Mutating a minibinder against a Borreliella burgdorferi RNA methyltransferase

The target was ribosomal RNA small subunit methyltransferase E 1 from Borreliella burgdorferi: MNLMLITFNEFKTGISLNDTRAEHLVKILKLKDNDKFKFGILGEKNIYHCIYKKDKKLFFKKIFKVGESNKLKKLYVLIGMIRPIVAKRIIKELASIGTYKIIFFNTELTEKSYLNSKIFKNNDCEKHLIAGAMQGKITYLPKIKIIKNLKESLKYIQQENFEIKILLEKNSEKNLIDIEQINNAVIIVGPERGFTEKEKQLIAQYNFSPYSISTNTLRTETATIAASIITASKLINM

The starting design was a minibinder of 65 residues: SDDDDASGFREMTFEDEDGREVIVIVPRLEDESLEAWRAFIAETRREMIAEGARFLGIRNPFANR

A model of the two together, with the target as the first chain:
Amino acid sequence: MNLMLITFNEFKTGISLNDTRAEHLVKILKLKDNDKFKFGILGEKNIYHCIYKKDKKLFFKKIFKVGESNKLKKLYVLIGMIRPIVAKRIIKELASIGTYKIIFFNTELTEKSYLNSKIFKNNDCEKHLIAGAMQGKITYLPKIKIIKNLKESLKYIQQENFEIKILLEKNSEKNLIDIEQINNAVIIVGPERGFTEKEKQLIAQYNFSPYSISTNTLRTETATIAASIITASKLINM
Amino acid sequence: SDDDDASGFREMTFEDEDGREVIVIVPRLEDESLEAWRAFIAETRREMIAEGARFLGIRNPFANR
Repeated sequence: MNLMLITFNEFKTGISLNDTRAEHLVKILKLKDNDKFKFGILGEKNIYHCIYKKDKKLFFKKIFKVGESNKLKKLYVLIGMIRPIVAKRIIKELASIGTYKIIFFNTELTEKSYLNSKIFKNNDCEKHLIAGAMQGKITYLPKIKIIKNLKESLKYIQQENFEIKILLEKNSEKNLIDIEQINNAVIIVGPERGFTEKEKQLIAQYNFSPYSISTNTLRTETATIAASIITASKLINM
Repeated sequence: SDDDDASGFREMTFEDEDGREVIVIVPRLEDESLEAWRAFIAETRREMIAEGARFLGIRNPFANR
């Protein structure tokens, strides 16, 4: 059963019966008054069981603490901007993995209008983050940042001390599966058409090393998700 | 003396038969009278004790909110 995620205000005042989460409980799971379900409050560690009451709204009638959420992984993912519909899927899946921060930026071979997409305006990314977190049973959301280009993205992450800086690149001599246990990491992934040679030189100047994950060509979405899971599996305090 | 009731939450802590801590939160529901809320808290406490738990205390878990 997926974890329901709510805001603290919703915890206090209940959820509209027209809300998708309320409809899911009532219509799909067929939960009745006094049935139990699991929920958490966004940004807070506790996981609860709740007996709810359906009246004018969906209220949390009686609440039992049953556990704690995993923390976000100390993993940053820098993504050369891709088609917005693909970005939505990546956002959801990286939230399920528990990624700490997701950064989108323009590259030379990326359609520049993609960063103007509606998904990056008025916090529209949040619903995809929440959907992924509910599926991953995590109460914390990755942070999303939009940075105008590669160079500024590299300068931004330089403010952090990363133990390993991973350029995901086909046919690299090193394989990501073989890296040793680490405390934190950053991955940079190019768009479908990849990085130019000039871009790769800049990435190398910031101490990124190339790693591969497959001998076969992978879509950017698949490569990003797989690399993130493999790298997260190597984190000491995951 | 009833200022804590204005917060709209009460957290009860119990010890179950195995010595494990059990935490129960009872919010005051929208439009629920103070009397109904207090009665439900008392009922919940009685139910937990009847199931073998020992009451350890009650507090406002979100006093800083």

The site centred on a target strand running from F59 to K65. The binder laid its second strand alongside, with I23 and I25 making backbone hydrogen bonds to target K65 and I63, respectively. Binder F9 and F62 covered an aromatic patch formed by target F8 and F11, while the binder's second helix lay against target K61 and K62. All structures and effects on binding described here were computed rather than measured. Each variant was made from the best design so far, called the incumbent, and compared with it.

1. Mutating S to D at position 7 and F to Y at position 62 was predicted to hinder binding. Binder residue 7, in the first helix, had no stable contact with the target in either form. In the terminal loop, Y62 rested on target F8 and F11 just as phenylalanine had. The contacts did not explain the decline, and the starting design remained the incumbent.

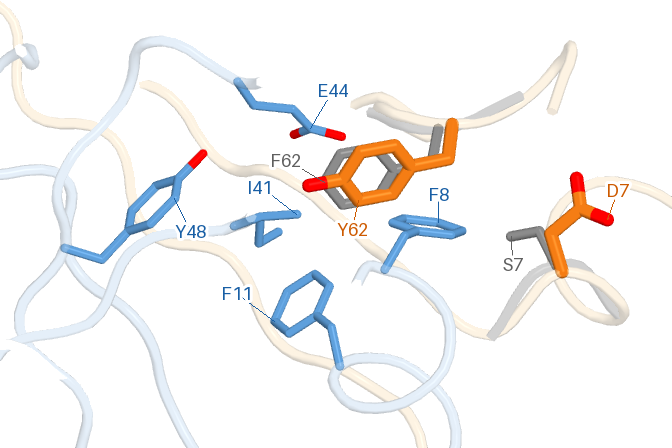
Binder mutations F to Y at 62 and S to D at 7, with old side chains in gray, new ones in orange, and target F8, F11, I41, E44 and Y48 in blue. Only one of the repeated predictions is pictured each time, with dashes for its possible hydrogen bonds; the discussion ignores those that don't recur across predictions.

2. For V to K at position 24 and T to D at position 44, the computed result was much weaker binding. Binder V24 had packed from the strand against target K62 and F64, and binder T44 from the helix against K62. The variant could not be placed reliably on the target and was discarded. Charges may have been costly in this packed region, particularly a lysine beside a target lysine.

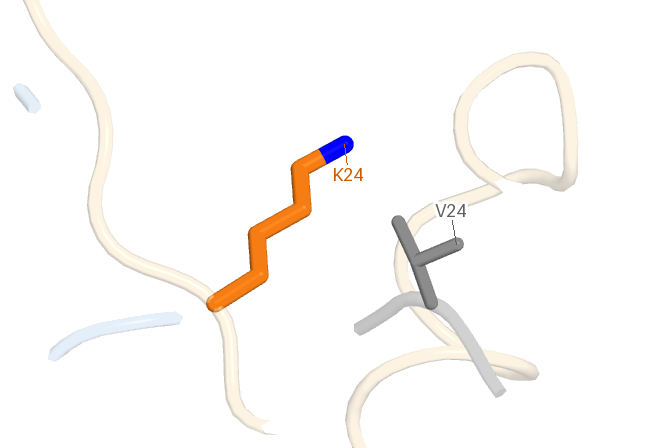
Binder mutation V to K at 24, with the old binder superimposed on the new.

3. With I to A at position 23, L to P at position 29 and F to A at position 40, modelled binding dropped sharply. The original side chains had lain against target K65, F59 and the K61–K62 pair, respectively. No dependable complex emerged, plausibly because so much nonpolar surface was removed at once. The incumbent stood.

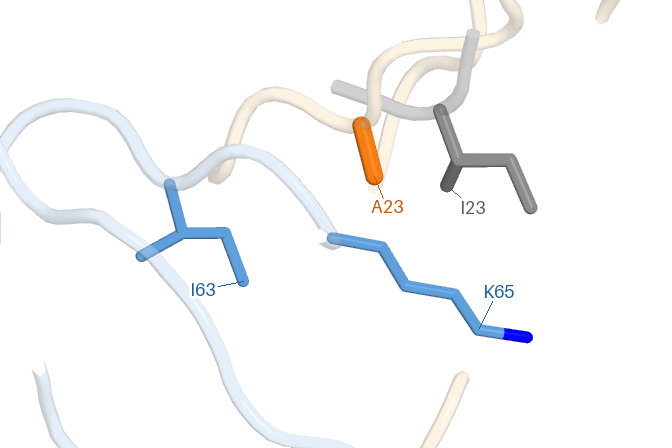
Binder mutation I to A at 23, with target I63 and K65.

4. The predicted verdict on I to A at position 23 and R to N at position 28 was greatly worsened binding. The binding mode became uncertain, and neither mutation was kept. Binder R28, in a loop, had made no lasting contact, so suspicion fell on position 23. Alanine can still form backbone hydrogen bonds, but offers little surface to the hydrocarbon stem of target K65.

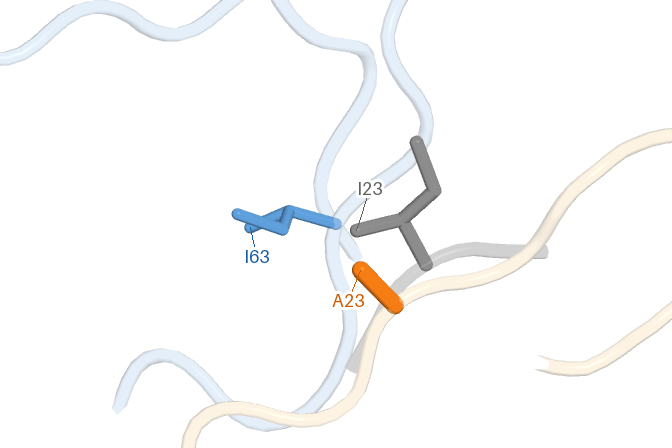
Binder mutation I to A at 23 in superimposed binders, with target I63.

5. Together, E to P at position 30 and F to Y at position 62 were predicted to be neutral for binding. Binder P30 gave up the glutamate's salt bridge to target K57 but still touched target F59, and binder Y62 stayed on the aromatic patch. The salt bridge therefore appeared dispensable in this setting. The incumbent was retained.

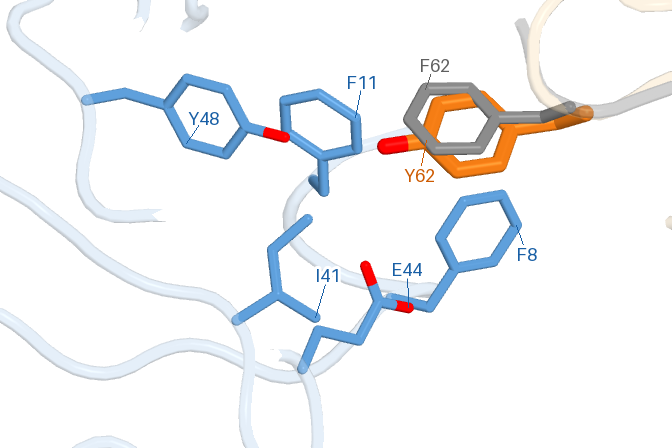
Binder mutation F to Y at 62, with target F8, F11, I41, E44 and Y48.

6. Computation for F to E at position 9, I to F at position 25 and L to Y at position 29 gave far weaker binding. Binder F9 had met target F11 and K12, binder I25 had met Y48 and I63, and binder L29 had met F59. The variant had no trustworthy placement and was dropped. A carboxylate on the aromatic patch or excess bulk in the paired strand could each have been responsible.

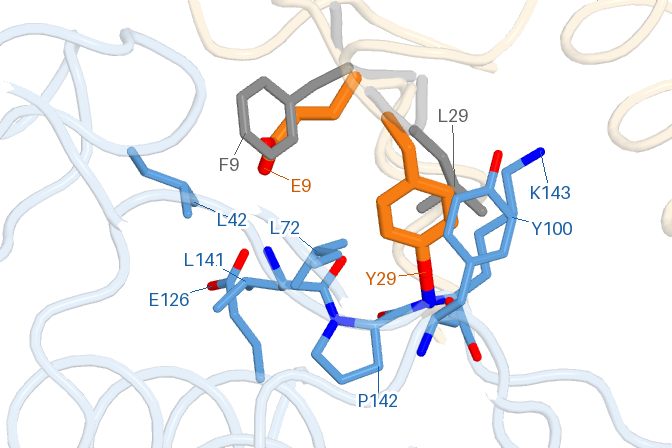
Binder mutations L to Y at 29 and F to E at 9 in superimposed binders, with target residues including L42, L72, Y100 and L141.

7. When A to E at position 42 was tried with F to Y at position 62, modelled binding held steady. Binder residue 42, in the second helix, had no regular target partner before or after, and Y62 preserved the packing on target F8 and F11. Elsewhere, binder L29 gained contact with target K53 while binder V24 lost contact with target K62. Neither mutation was carried forward.

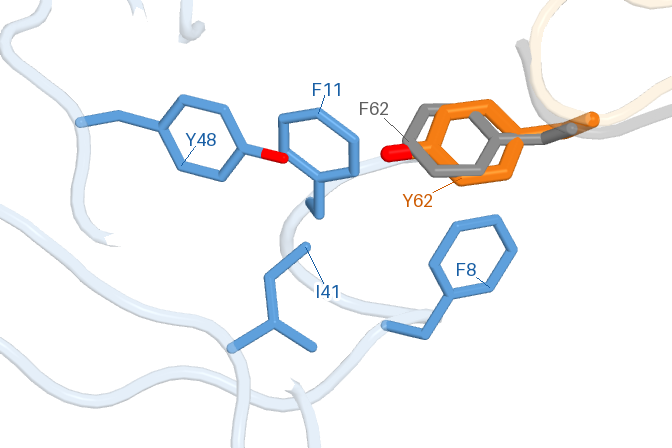
Binder mutation F to Y at 62, with target F8, F11, I41 and Y48.

8. For V to I at position 26 and F to Y at position 40, the verdict was improved predicted binding. Binder V26 had only grazed target K61, and I26 brushed K62 as well. Binder Y40 lay against both lysines, as F40 had, and binder F9 gained contact with target F8. Tyrosine may suit lysines because its ring can cover their stems while its hydroxyl tolerates their charged ends, although the two mutations were not separated. This variant became the incumbent.

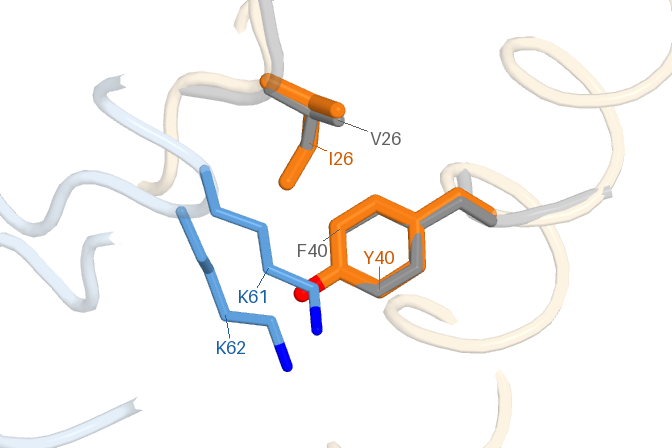
Binder mutations F to Y at 40 and V to I at 26, with target K61 and K62.

9. In this binder, I to F at position 25, L to I at position 29 and D to Q at position 31 were predicted to hinder binding severely. The old residues had supplied packing on target Y48 and I63, packing on F59, and a salt bridge to K56, respectively. No convincing complex was found, and the variant was set aside. Phenylalanine at 25, shared with variant 6, again suggested crowding.

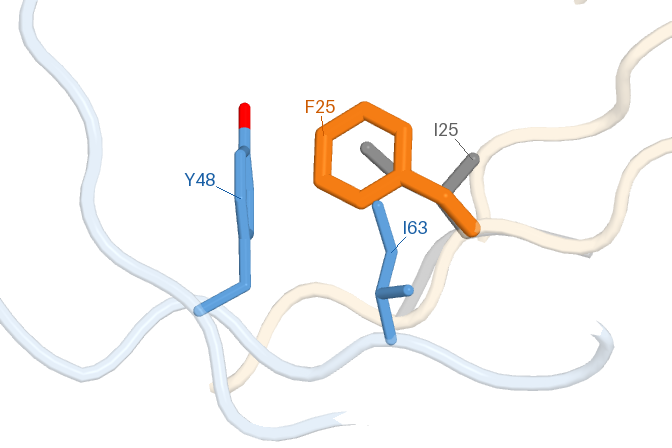
Binder mutation I to F at 25, with target Y48 and I63.

10. For M to L at position 12 and F to Y at position 62, computed binding was weaker. Binder residue 12, in the first strand, made no stable target contact in either form. Binder Y62 kept its packing and added a hydrogen bond to target Y48, and binder Y40 gained one to target K62, but binder D31 lost its salt bridge to target K56. These mixed changes gave no clear explanation, and the incumbent was kept.

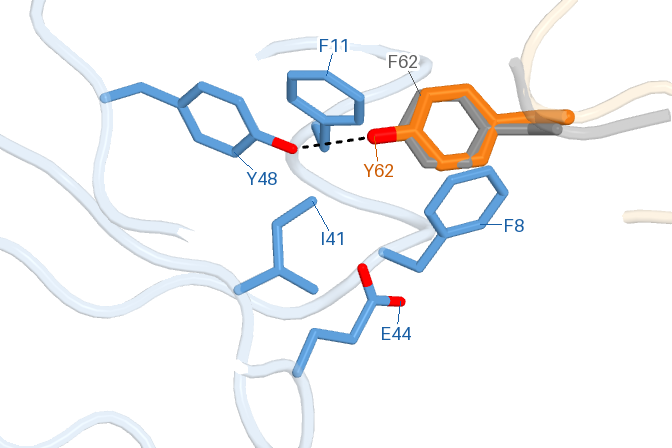
Binder mutation F to Y at 62, with target F8, F11, I41, E44 and Y48.

11. With V to F at position 24 and I to L at position 25, binding fell steeply in the model. Binder V24 had fitted against target K62 and F64, and binder I25 against Y48 and I63. The variant lacked a well-defined binding mode and was rejected. Both replacements were hydrophobic, so shape probably mattered: valine and isoleucine branch at the beta carbon, which favors strands, and neither replacement does.

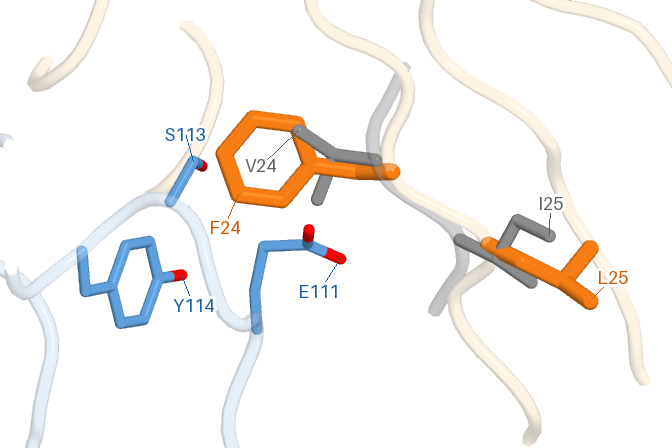
Binder mutations V to F at 24 and I to L at 25 in superimposed binders, with target E111, S113 and Y114.

12. The computed verdict on I to M at position 26 and E to V at position 30 was much worse binding. Binder I26 had lightly touched target K61 and K62, while binder E30 had engaged target K57 and F59. The variant could not be positioned with confidence and was not kept. Since variant 5 had tolerated losing the K57 salt bridge, a less stable strand or an altered loop shape seemed a likelier cause.

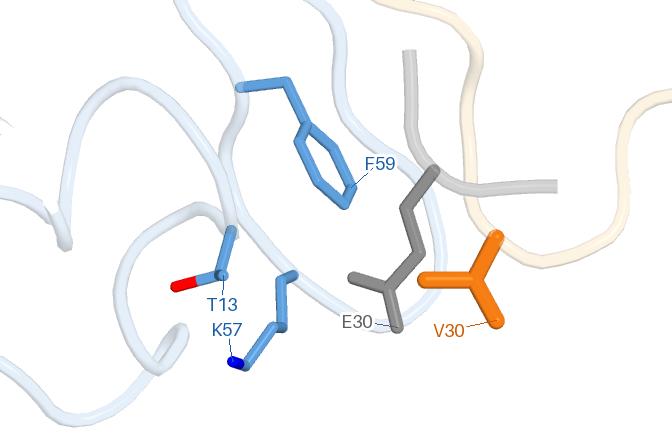
Binder mutation E to V at 30, with target T13, K57 and F59.

13. Mutating D to N at position 18 and F to Y at position 62 was predicted to help binding. Binder residue 18, in a loop, had no persistent target contact in either form, and Y62 retained the packing on target F8 and F11. The contacts did not account for the gain, and tyrosine at 62 had also appeared in neutral and poorer variants. Both mutations joined I26 and Y40 in the new incumbent.

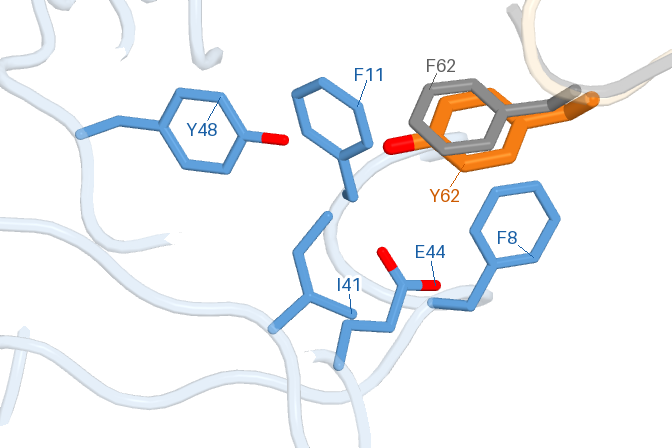
Binder mutation F to Y at 62, with target F8, F11, I41, E44 and Y48.

14. Computation for D to E at position 3, E to Q at position 11 and M to L at position 12 gave tighter binding. None of these residues, in the binder's first helix and strand, consistently touched the target before or after, so the effect was presumably indirect. Leucine at 12 had accompanied a decline in variant 10 and could not be called favorable by itself. All three mutations were carried forward.

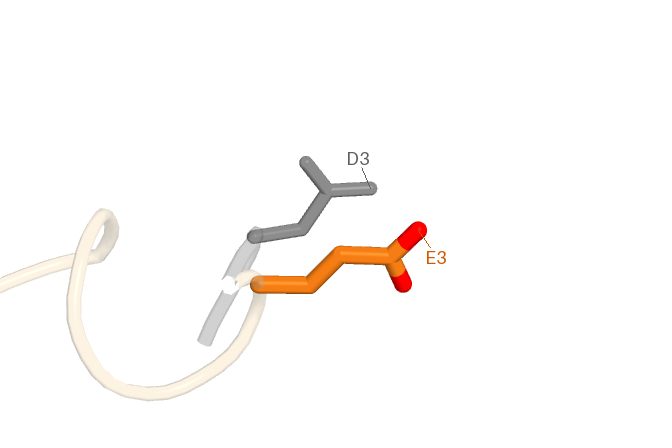
Binder mutation D to E at 3, with no target residue near enough to be shown.

15. When F to L at position 9 was tried with I to A at position 25, modelled binding dropped greatly. In the incumbent, F9 covered target F8, F11 and K12, and I25 now reached target F11 as well as Y48 and I63. No reliable complex remained, probably because the smaller side chains left this hydrophobic cluster underfilled. The incumbent stood.

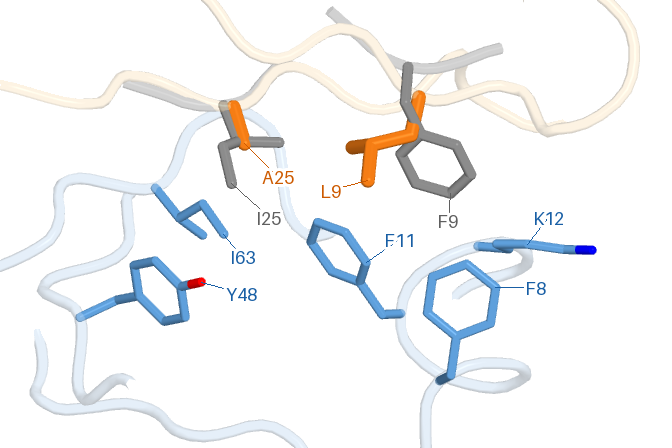
Binder mutations I to A at 25 and F to L at 9, with target F8, F11, K12, Y48 and I63.

16. For I to L at position 23, I to F at position 25 and R to N at position 65, the predicted verdict was far poorer binding. The isoleucines had anchored the strand pairing, while binder R65 had lain on target F8 and formed a salt bridge with target E44, which neutral asparagine cannot do. The variant's placement was uncertain, and it was discarded. A poor fit of phenylalanine at 25 was again plausible, though not isolated.

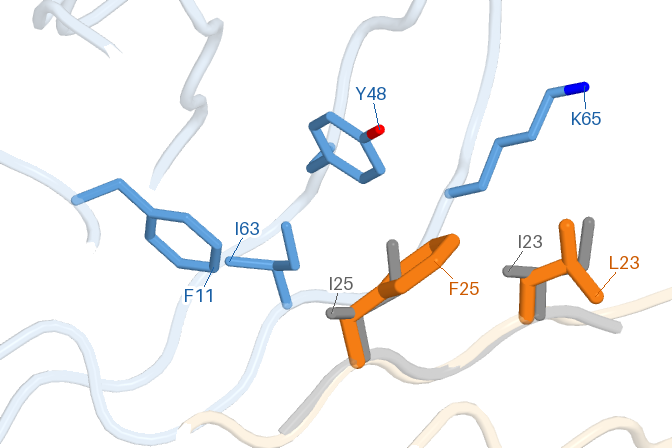
Binder mutations I to F at 25 and I to L at 23, with target F11, Y48, I63 and K65.

17. Together, P to M at position 27 and T to E at position 44 were predicted to hinder binding. Binder P27 had touched target F11, whereas M27 lay along target F59, F60 and K61 and formed a backbone hydrogen bond with K61. Binder E44 replaced the threonine's hydrogen bond to target K62 with a salt bridge. However, binder E47 lost its own bridge to that lysine, and binder F9 and I25 lost contact with target F8 and F11, respectively. These losses may have outweighed the gains, and neither mutation was kept.

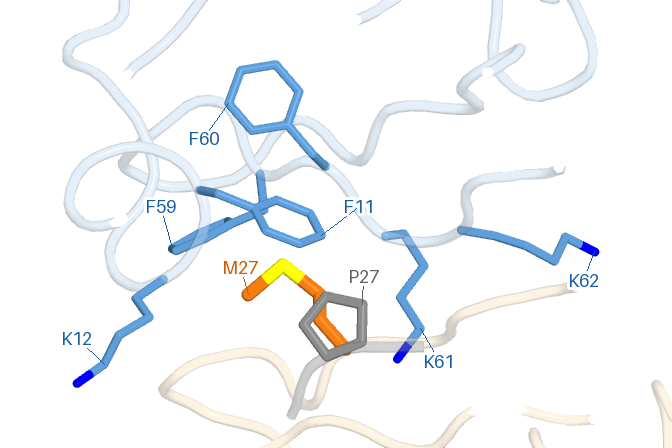
Binder mutation P to M at 27, with target F11, K12, F59, F60, K61 and K62.

18. For P to V at position 27 and Y to Q at position 40, computed binding was essentially unaltered. Binder V27 kept the contact with target F11, added F60 and K61, and made a backbone hydrogen bond with K61, presumably through the amide hydrogen that proline lacks. Binder Q40 touched and hydrogen-bonded to target K61 but gave up the tyrosine's hold on K62, and binder V24 and I25 lost some packing. Gains and losses apparently cancelled, and the incumbent was retained.

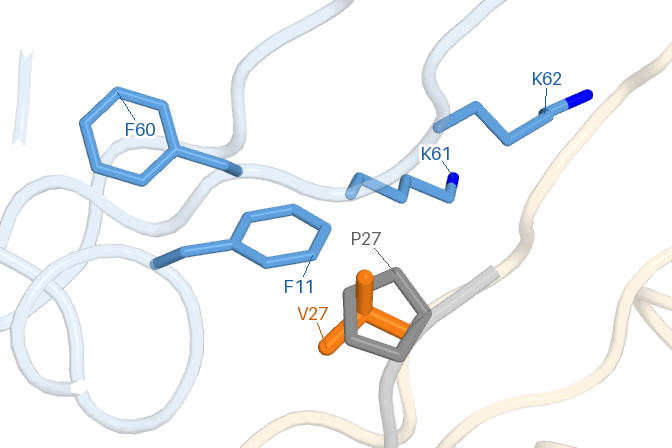
Binder mutation P to V at 27, with target F11, F60, K61 and K62.

The best design overall was variant 14, which carried the new residues E3, Q11, L12, N18, I26, Y40 and Y62 and was predicted to bind far better than the start, with a confidently modelled interface: SDEDDASGFRQLTFEDENGREVIVIIPRLEDESLEAWRAYIAETRREMIAEGARFLGIRNPYANR

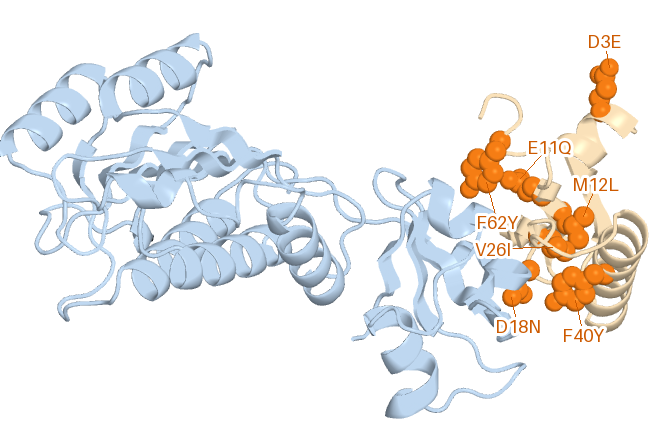
The final complex, with the target in pale blue, the binder in pale orange and side chains that differ from the start as orange spheres.

Against this target, the predictions favored a binder strand paired with target I63 and K65 and bearing the beta-branched hydrophobic residues I23, V24 and I25. Beside it, they favored aromatic rings at binder positions 9 and 62 over target F8 and F11, with binder R65 reaching target E44. Target K62 was best served by a mixture of packing and polar partners, namely hydrogen bonds from binder Y40 and T44, cover from the Y40 ring, and a salt bridge from binder E47. Binder L29 and E30 covered target F59, although the salt bridges from that loop appeared less important.

The predictions argued most strongly against enlarging, shrinking, reshaping or charging binder positions 23 to 25, or removing the ring at position 9. Every variant that did so fared far worse, though each carried more than one mutation. They also gave no reward for new hydrogen bonds or salt bridges that came at the expense of existing contacts. What they favored was an intact hydrophobic centre, with conservative mutations around it.